Q: The target is the reverse transcriptase/retrotransposon-derived protein RNase H-like domain-containing protein from Araneoidea: MNPKVKRNLPFHVFCDASQWVYACCIYLRSENEDGVSCQQVQTRSRAAPLKPVTVSRLELLACIIGVRLMKTIKQDPNMEEAITVYWTDSMNTLHWIKNEEEWRVFIINRVREIRNNSSKNEW

The starting minibinder is: QLVRIEAIARLKDGSTFTQSVDVPPERAGGAADFLARKLGRYISIAFDYKEDDPPRVEIRIVD

The two are predicted to dock like this:
């Protein structure tokens, strides 16, 4: 079967949070001799829980939303092999995703989900 | 009751990027600040804009 269109366009998934909101935003970036263009593919934003939660944990939740949303997008066969790059400003979240040290149950469960639905090289 | 905070960025090629969140009214200011600052940053990174030329982002509150 000959694929109709083969796109080598990376998804850029930005995951971020504040004390009030955690969110992700997904762009599809293309670059050619004329320059760079981006298409906004999808966004997801949620109000932070009413109970106090550290910003570091909210930043991890934003990454969870990002990988879950990309999993849904990649259910489309045309997108299954698309390159994906995840972005986070959170040094703690990057540390948790990239290291195999034992963490608290909250962190462990969420880091496991991120690792199951992405690869370390995508971060 | 929730209000919708909508951030809208207009790019140089005429396209627009938006992001919104529904939050309680008491969180509207913080949500607006977050979306405005982060939407501009995301666009700057995705388009390889220089740090000193971020896109303009407008905030709209929708009841």
């Amino acid at each position: 079967m000959n694929p109709k269109v083969k796109r080598n366009l990376p998804f850029h998934v930005f995951c971020d949070a504040s004390q009030w909101v955690y969110a992700c935003c997904i762009y599809l970036r293309s670059e050619n001799e004329d320059g760079v263009s981006c298409q906004q593919v999808q966004t997801r934003s949620r109000a932070a829980p009413l109970k106090p939660v550290t910003v570091s944990r909210l930043e991890l939740l934003a990454c969870i939303i990002g990988v879950r949303l990309m999993k849904t997008i990649k259910q489309d066969p045309n997108m299954e092999e698309a390159i994906t790059v995840y972005w986070t400003d959170s040094m703690n979240t990057l540390h948790w995703i990239k290291n195999e040290e034992e963490w608290r149950v909250f962190i462990i469960n969420r880091v496991r989900e991120i690792r199951n639905n992405s690869s370390k090289n995508e971060w | 009751q929730l209000v919708r905070i909508e951030a809208i960025a207009r790019l140089k090629d005429g396209s627009t990027f938006t992001q919104s969140v529904d939050v309680p009214p008491e969180r509207a200011g913080g949500a607006a600040d977050f979306l405005a600052r982060k939407l501009g940053r995301y666009i700057s990174i995705a388009f390889d804009y220089k740090e000193d030329d971020p896109p303009r982002v407008e905030i709209r509150i929708v009841d």

A: All structures and effects of sequence changes here are inferred by computation, not measured.

Q: The first mutant combines p.Thr18Gln, p.Val21Leu and p.Ala46Glu. On the binder's second strand, Thr18 makes a backbone hydrogen bond to target Gln40, and Val21 packs against target Val21, Ser45 and Arg46. Helical Ala46 touches target Phe14 and hydrogen-bonds through its backbone to Arg29. Is predicted binding up, down or flat?

A: Down sharply, with no reliable placement on the target. Burying a charge beside target Phe14 could be costly, but no single change can be blamed.

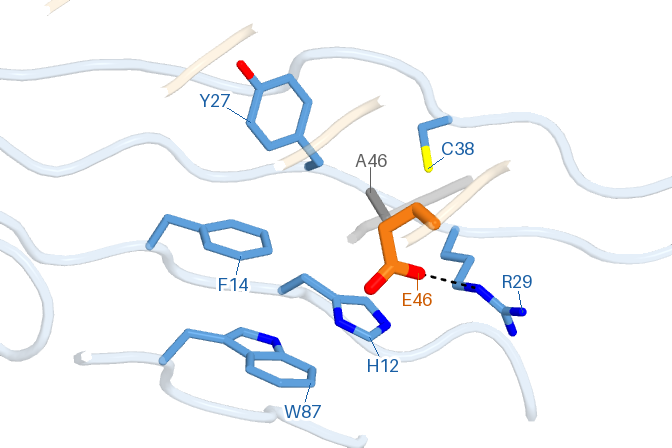
The p.Ala46Glu change near target Phe14, Tyr27 and Arg29, with the old side chain gray, the new one orange and target residues blue. Each close-up shows one of several predicted models, with close polar atoms joined by dashes; the text follows the consensus of the predictions, so the two can differ.

Q: Binder Gln19 touches target Thr43 and hydrogen-bonds to Ser45 and the Cys24 backbone, while binder Ile43 grazes target Tyr27. Would p.Gln19Glu, p.Ile43Met and p.Ala46Gly be expected to raise or lower binding?

A: Lower it, most likely, and the docking is again uncertain. Glutamate lacks glutamine's ability to donate side-chain hydrogen bonds, which may contribute. The starting design remains the running best.

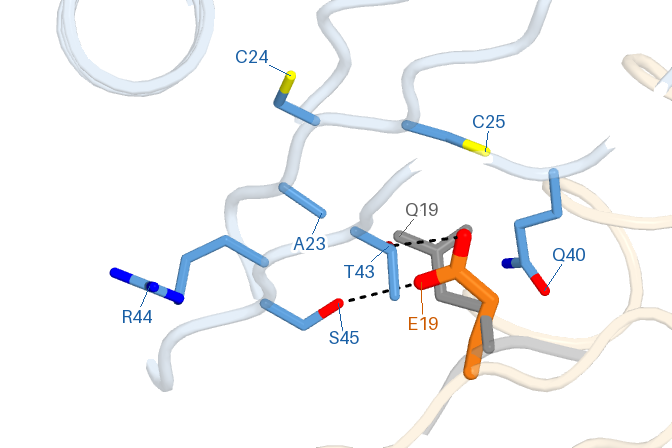
The p.Gln19Glu change near target Cys24, Thr43 and Ser45.

Q: Binder Ser20 has a backbone hydrogen bond to target Ser45. On the helix, Phe34 covers target Asp16, Ala17, Ser18, Val21 and Ala23, and Arg41 forms a salt bridge with target Asp89. How do p.Ser20Gly, p.Phe34Val and p.Arg41Leu look?

A: Very poor; predicted binding deteriorates greatly, and no dependable complex emerges. A floppier strand, a missing ring and a lost charge pair could each contribute.

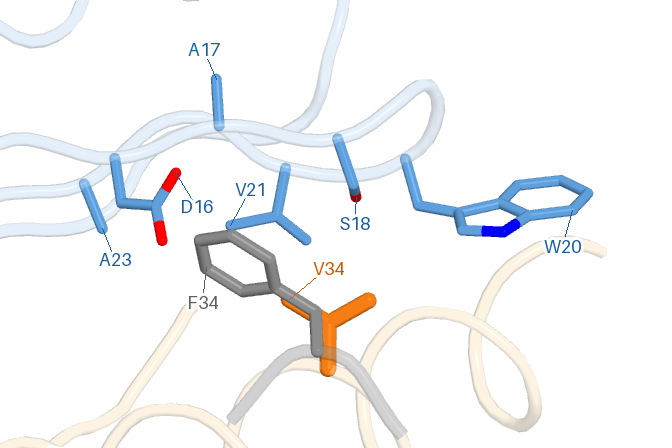
The p.Phe34Val change near target Asp16, Ser18 and Val21.

Q: True or false: p.Ala46Gly alone, removing the methyl group against target Phe14, would favor binding.

A: False; predicted binding is about the same. The Phe14 contact goes but the backbone bond to target Arg29 stays, suggesting the methyl contributes little.

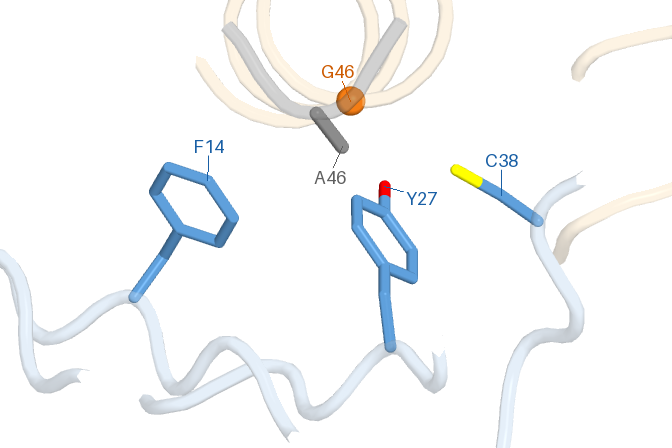
The p.Ala46Gly change near target Phe14, Tyr27 and Cys38.

Q: Give me a call on p.Ala46Leu, at that same spot beside target Phe14: keep, cut or indifferent?

A: Keep; predicted binding improves greatly, making this the running best. Leu46 retains the backbone bond and packs against target His12, Phe14, Tyr27, Arg29 and Cys38. It appears to fill a largely hydrophobic hollow that alanine leaves mostly empty. Meanwhile, binder Gln19 shifts from target Cys24 and Thr43 to Cys25.

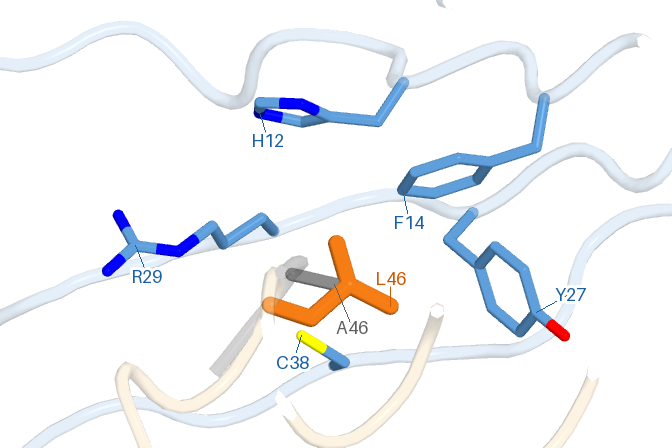
The p.Ala46Leu change among target His12, Phe14, Tyr27, Arg29 and Cys38.

Q: Binder Ser20 pairs with target Ser45, Lys38 forms salt bridges with target Asp16 and Asp89, and Phe47 rests on target Val36 and Cys38. Would p.Ser20Tyr, p.Lys38Arg and p.Phe47Arg be an upgrade?

A: No, a predicted downgrade. Tyr20 keeps the backbone bond, but Arg38 touches Asp16 without either salt bridge, and Arg47 trades packing for a hydrogen bond to the Val36 backbone. A new salt bridge from binder Asp48 to target Arg29 apparently cannot compensate.

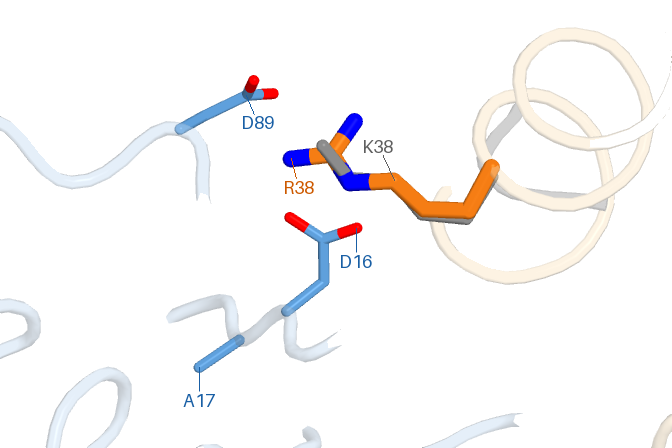
The p.Lys38Arg change near target Asp16 and Asp89.

Q: Along the binder's strand, Thr18 pairs with target Gln40, Gln19 touches target Cys25 and hydrogen-bonds to Ser45, and Val23 touches target Ala47. With p.Thr18Ser, p.Gln19Met and p.Val23Ile, is predicted binding up, down or flat?

A: Up, and all three carry forward into the running best. Ser18 keeps the backbone bond, Met19 stays on Cys25 without the bond to Ser45, and Ile23 reaches target Trp20 as well as Ala47. Better hydrophobic packing is a plausible reason, though the credit cannot be divided.

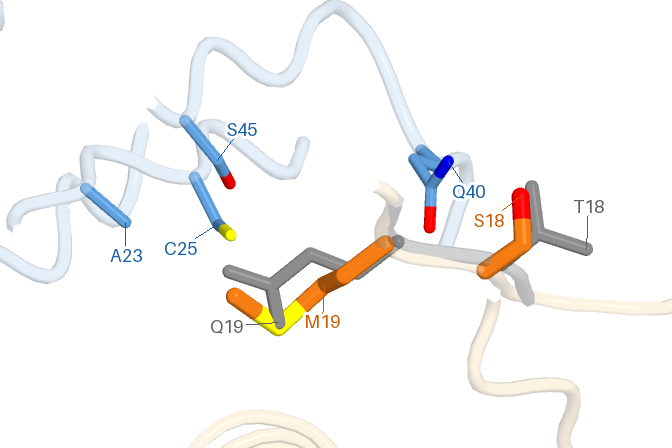
The p.Gln19Met and p.Thr18Ser changes near target Cys25, Gln40 and Ser45.

Q: Binder Phe17 lies against target Tyr27, Cys38, Gln39 and Gln40, Ser20 pairs with target Ser45, and Lys38 bridges target Asp16 and Asp89. Would p.Phe17Leu, p.Ser20Ala and p.Lys38Leu raise or lower binding?

A: Lower it, by prediction. Ala20 preserves the backbone bond, but Leu17 reaches only Tyr27, and Leu38 sits against Asp16 with no charge to offer. Lost ring coverage, lost salt bridges or both may be responsible.

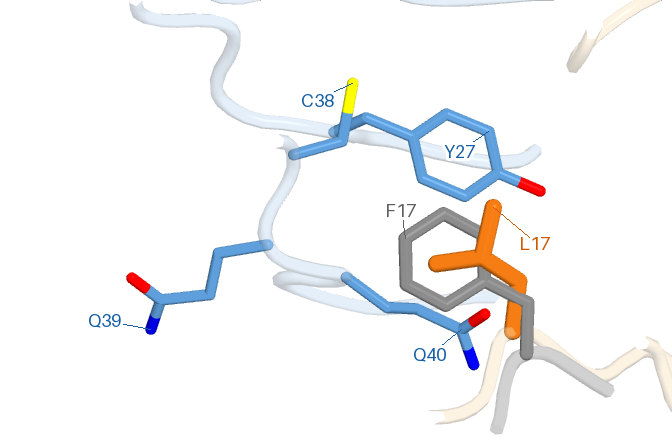
The p.Phe17Leu change near target Tyr27, Cys38, Gln39 and Gln40.

Q: Binder Phe34 spans target Asp16, Ala17, Ser18, Val21 and Ala23. How does p.Phe34Ala look by itself?

A: Poor; modelled binding deteriorates. Ala34 touches only target Trp20, while binder Ile23 loses Trp20 and binder Lys38 loses its bridge to target Asp89. The ring seems both to cover this patch and to steady other contacts.

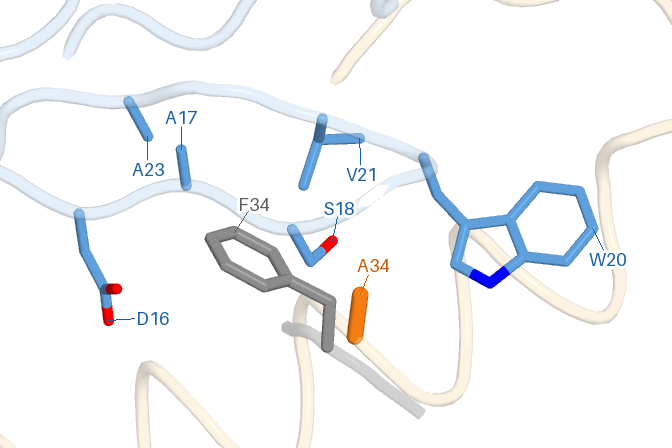
The p.Phe34Ala change near target Asp16, Ser18, Trp20 and Val21.

Q: Binder Glu6 and Thr16, on the strands, and Pro24, in a loop, have no lasting target contact. True or false: p.Glu6Gln, p.Thr16Ile and p.Pro24Ala would favor binding.

A: False; predicted binding is essentially unaffected. The replacements also stay off the target, and binder Arg27 merely trades target Trp20 for Leu50.

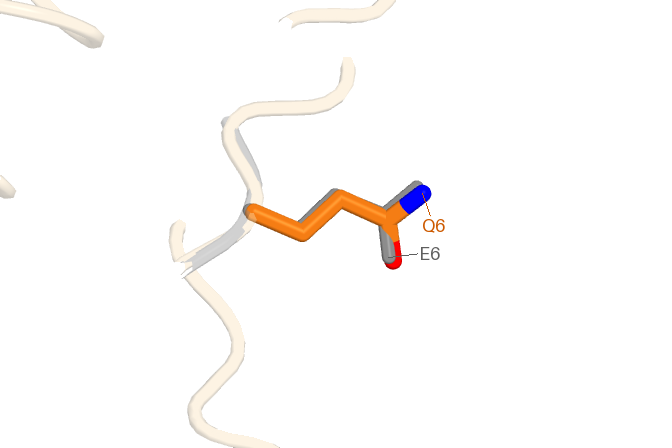
The p.Glu6Gln change, with no target residue close enough to draw.

Q: Binder Phe47 packs against target Val36 and Cys38. Keep, cut or indifferent on p.Phe47Tyr?

A: Indifferent; computed binding is flat, so Phe47 stays. Tyrosine preserves the packing and adds a hydrogen bond to the Cys38 backbone, which perhaps only replaces a bond to water.

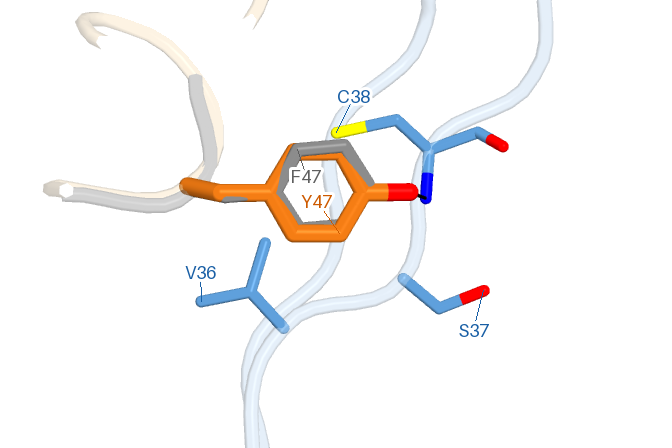
The p.Phe47Tyr change near target Val36, Ser37 and Cys38.

Q: Leu35, on the binder's helix, only brushes target Ser45. Suppose someone swapped in p.Leu35Asn. Would that be an upgrade?

A: No, a downgrade in the prediction. Asn35 has no consistent target contact, but so faint a loss hardly explains the drop. Leucine may help hold the binder's helix against its own strands.

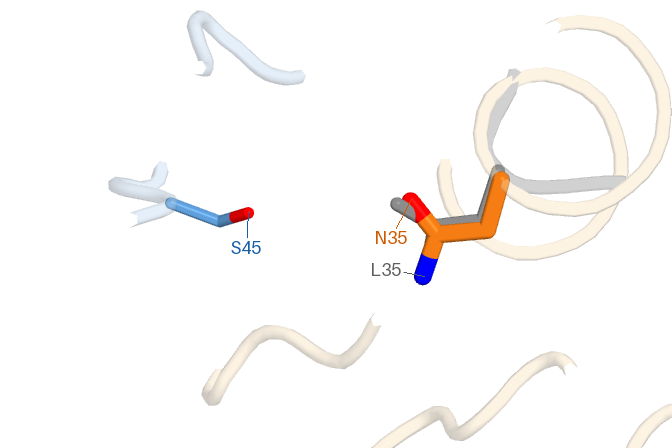
The p.Leu35Asn change near target Ser45.

Q: Glu51 sits in a binder loop without persistent target contact. With p.Glu51Asp, is predicted binding up, down or flat?

A: Flat. Aspartate keeps the charge and likewise stays clear of the target, so there is probably little to gain or lose.

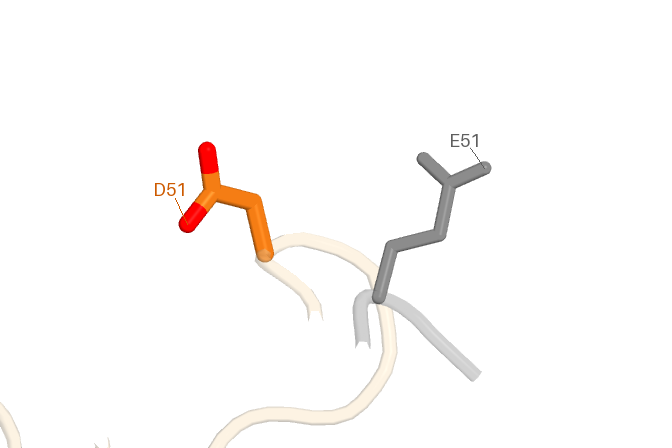
The p.Glu51Asp change, with no target residue close enough to draw.

Q: Binder Val21 meets target Val21, Ser45 and Arg46, Phe34 covers the patch around target Ala17 and Ala23, and Lys38 pairs with target Asp16 and Asp89. Would p.Val21Leu, p.Phe34Leu and p.Lys38Ile be expected to raise or lower binding?

A: Lower it, most likely by a lot. Leu21 keeps its partners, but Leu34 misses Ala23, and Ile38 touches target Asp16 and Cys25 without salt bridges. Binder Tyr42 also loses target Cys25 and Tyr27. The helix may seat less well, even though binder Arg37 now pairs with target Asp16.

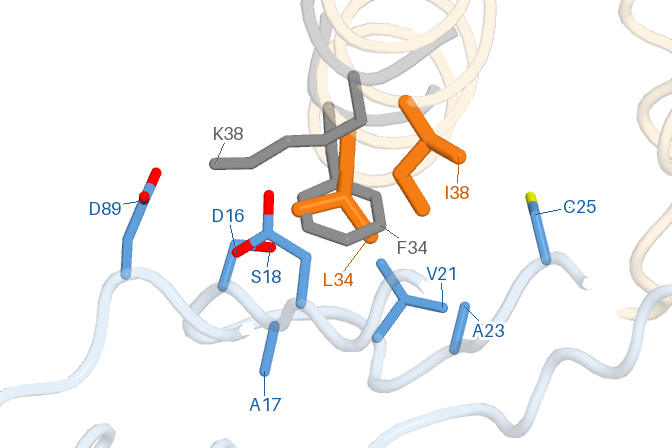
The p.Phe34Leu and p.Lys38Ile changes near target Asp16, Ala23, Cys25 and Asp89.

Q: How does p.Phe34Ile look alone, replacing the binder ring that stretches from target Asp16 to Ala23?

A: Poor; expected binding weakens. Ile34 touches only target Ser18. Being hydrophobic seems insufficient here without the breadth of a flat ring.

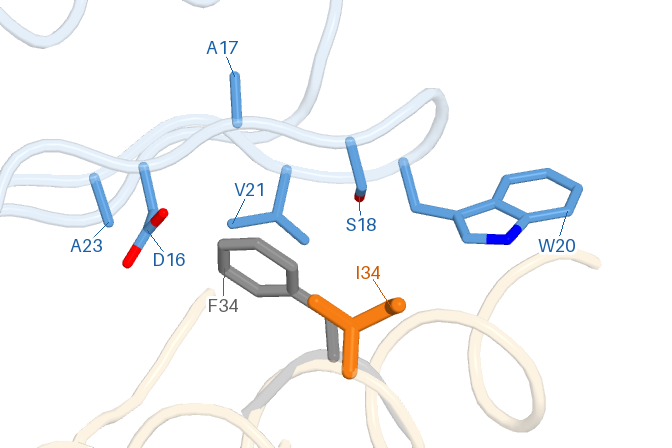
The p.Phe34Ile change near target Asp16, Ser18 and Ala23.

Q: Asp33, on the binder's helix, has no regular target partner. True or false: p.Asp33Asn would favor binding.

A: False; predicted binding hardly moves. Asn33 finds no partner either, suggesting this charge matters little to the interface.

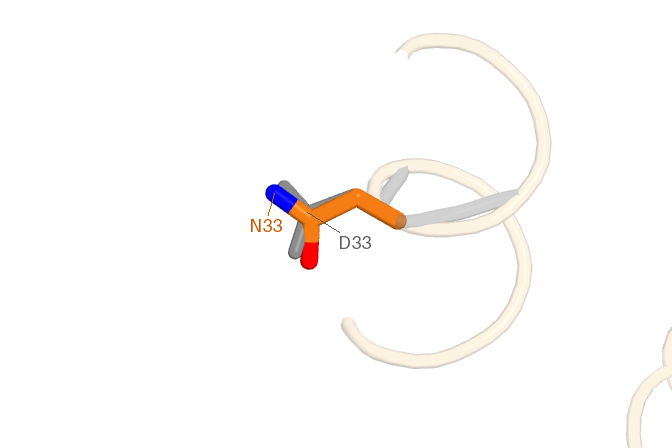
The p.Asp33Asn change, with no target residue close enough to draw.

Q: Binder Asp22 grazes target Ala47, Gly30 grazes target Trp20, and Leu46 fills the hollow by target Phe14 and Tyr27, with its backbone bonded to Arg29. Keep, cut or indifferent on p.Asp22Asn, p.Gly30Ser and p.Leu46Tyr?

A: Cut; predicted binding worsens greatly. Asn22 still grazes Ala47, and Ser30 packs against Trp20. Tyr46 touches the same residues as leucine but loses the backbone bond, while binder Ile45 and Phe47 lose target Trp87 and Val36, respectively. Tyrosine may be too bulky, although the other changes could share the blame.

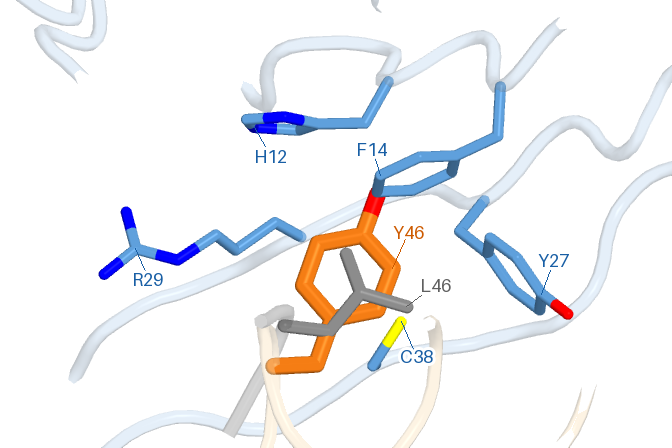
The p.Leu46Tyr change among target His12, Phe14, Tyr27, Arg29 and Cys38.

Q: Binder Phe17 covers target Tyr27 and Cys38 through Gln40, Ala31 skims target Trp20 and Val21, and Phe34 lies over the patch around target Ser18. Would p.Phe17Met, p.Ala31Ser and p.Phe34Ser be an upgrade?

A: No, a large predicted downgrade. Met17 retains only Tyr27 and Cys38, Ser31 still just skims the surface, and Ser34 exchanges its packing for a hydrogen bond to Ser18. Binder Lys38 also loses target Asp89. Removing both rings probably costs more than the new polar contacts return.

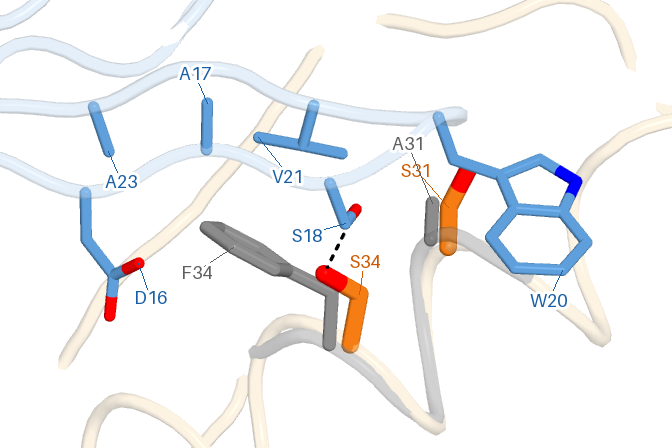
The p.Phe34Ser and p.Ala31Ser changes near target Ser18, Trp20 and Val21.

Q: Ser44, on the binder's helix, makes no sustained target contact. With p.Ser44Ala, is predicted binding up, down or flat?

A: Flat. Ala44 also stays off the target, and alanine's usual preference for helices brings no evident benefit.

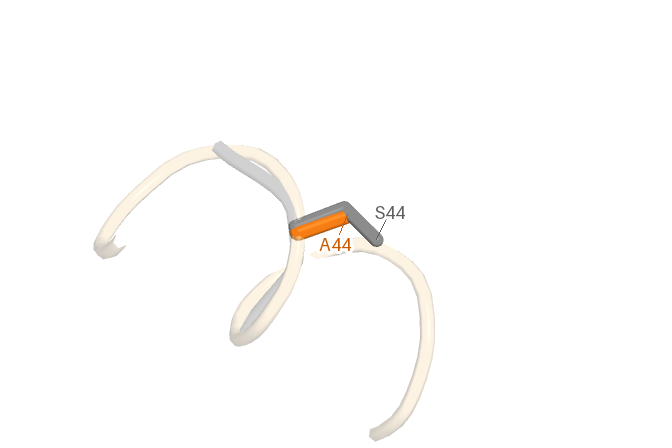
The p.Ser44Ala change, with no target residue close enough to draw.

Q: Which design is best overall?

A: The one carrying p.Thr18Ser, p.Gln19Met, p.Val23Ile and p.Ala46Leu. It has a confidently modelled interface and is predicted to bind far better than the start: QLVRIEAIARLKDGSTFSMSVDIPPERAGGAADFLARKLGRYISILFDYKEDDPPRVEIRIVD

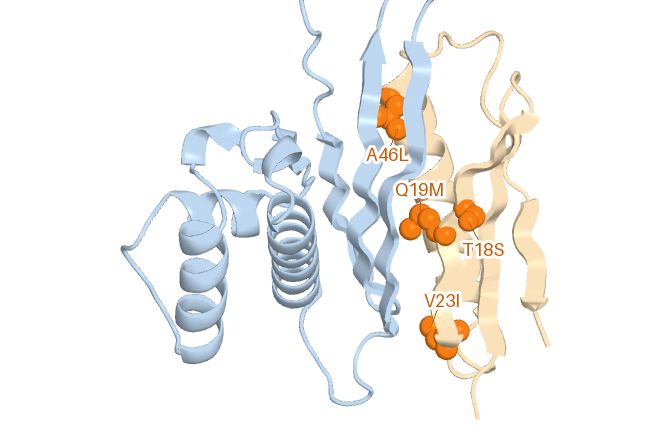
The whole final complex, with the target pale blue, the binder pale orange and side chains that differ from the start as orange spheres.

Q: What does this target want from a binder?

A: The predictions favor a strand and a helix working together. On the binder's helix, the clearest preferences are leucine at 46, filling the hollow by target Phe14 and Tyr27, and phenylalanine at 34, covering the patch from target Asp16 to Ala23. Binder Tyr42 and Ile45 add packing on target Phe14, and either phenylalanine or tyrosine suits position 47. Binder Lys38 and Arg41 face the acidic patch of target Asp16 and Asp89, though their value is never isolated.

On the strand, the favored design has backbone bonds from positions 18 and 20 to target Gln40 and Ser45, an aromatic ring at 17, and hydrophobic side chains at 19, 21 and 23.

The predictions argue against shrinking Phe34 or replacing Leu35 with polar asparagine. Less certainly, since these changes come in groups, they disfavor replacing Phe17 or Lys38 and putting glutamate or tyrosine at 46. The changes tried away from the interface make little predicted difference.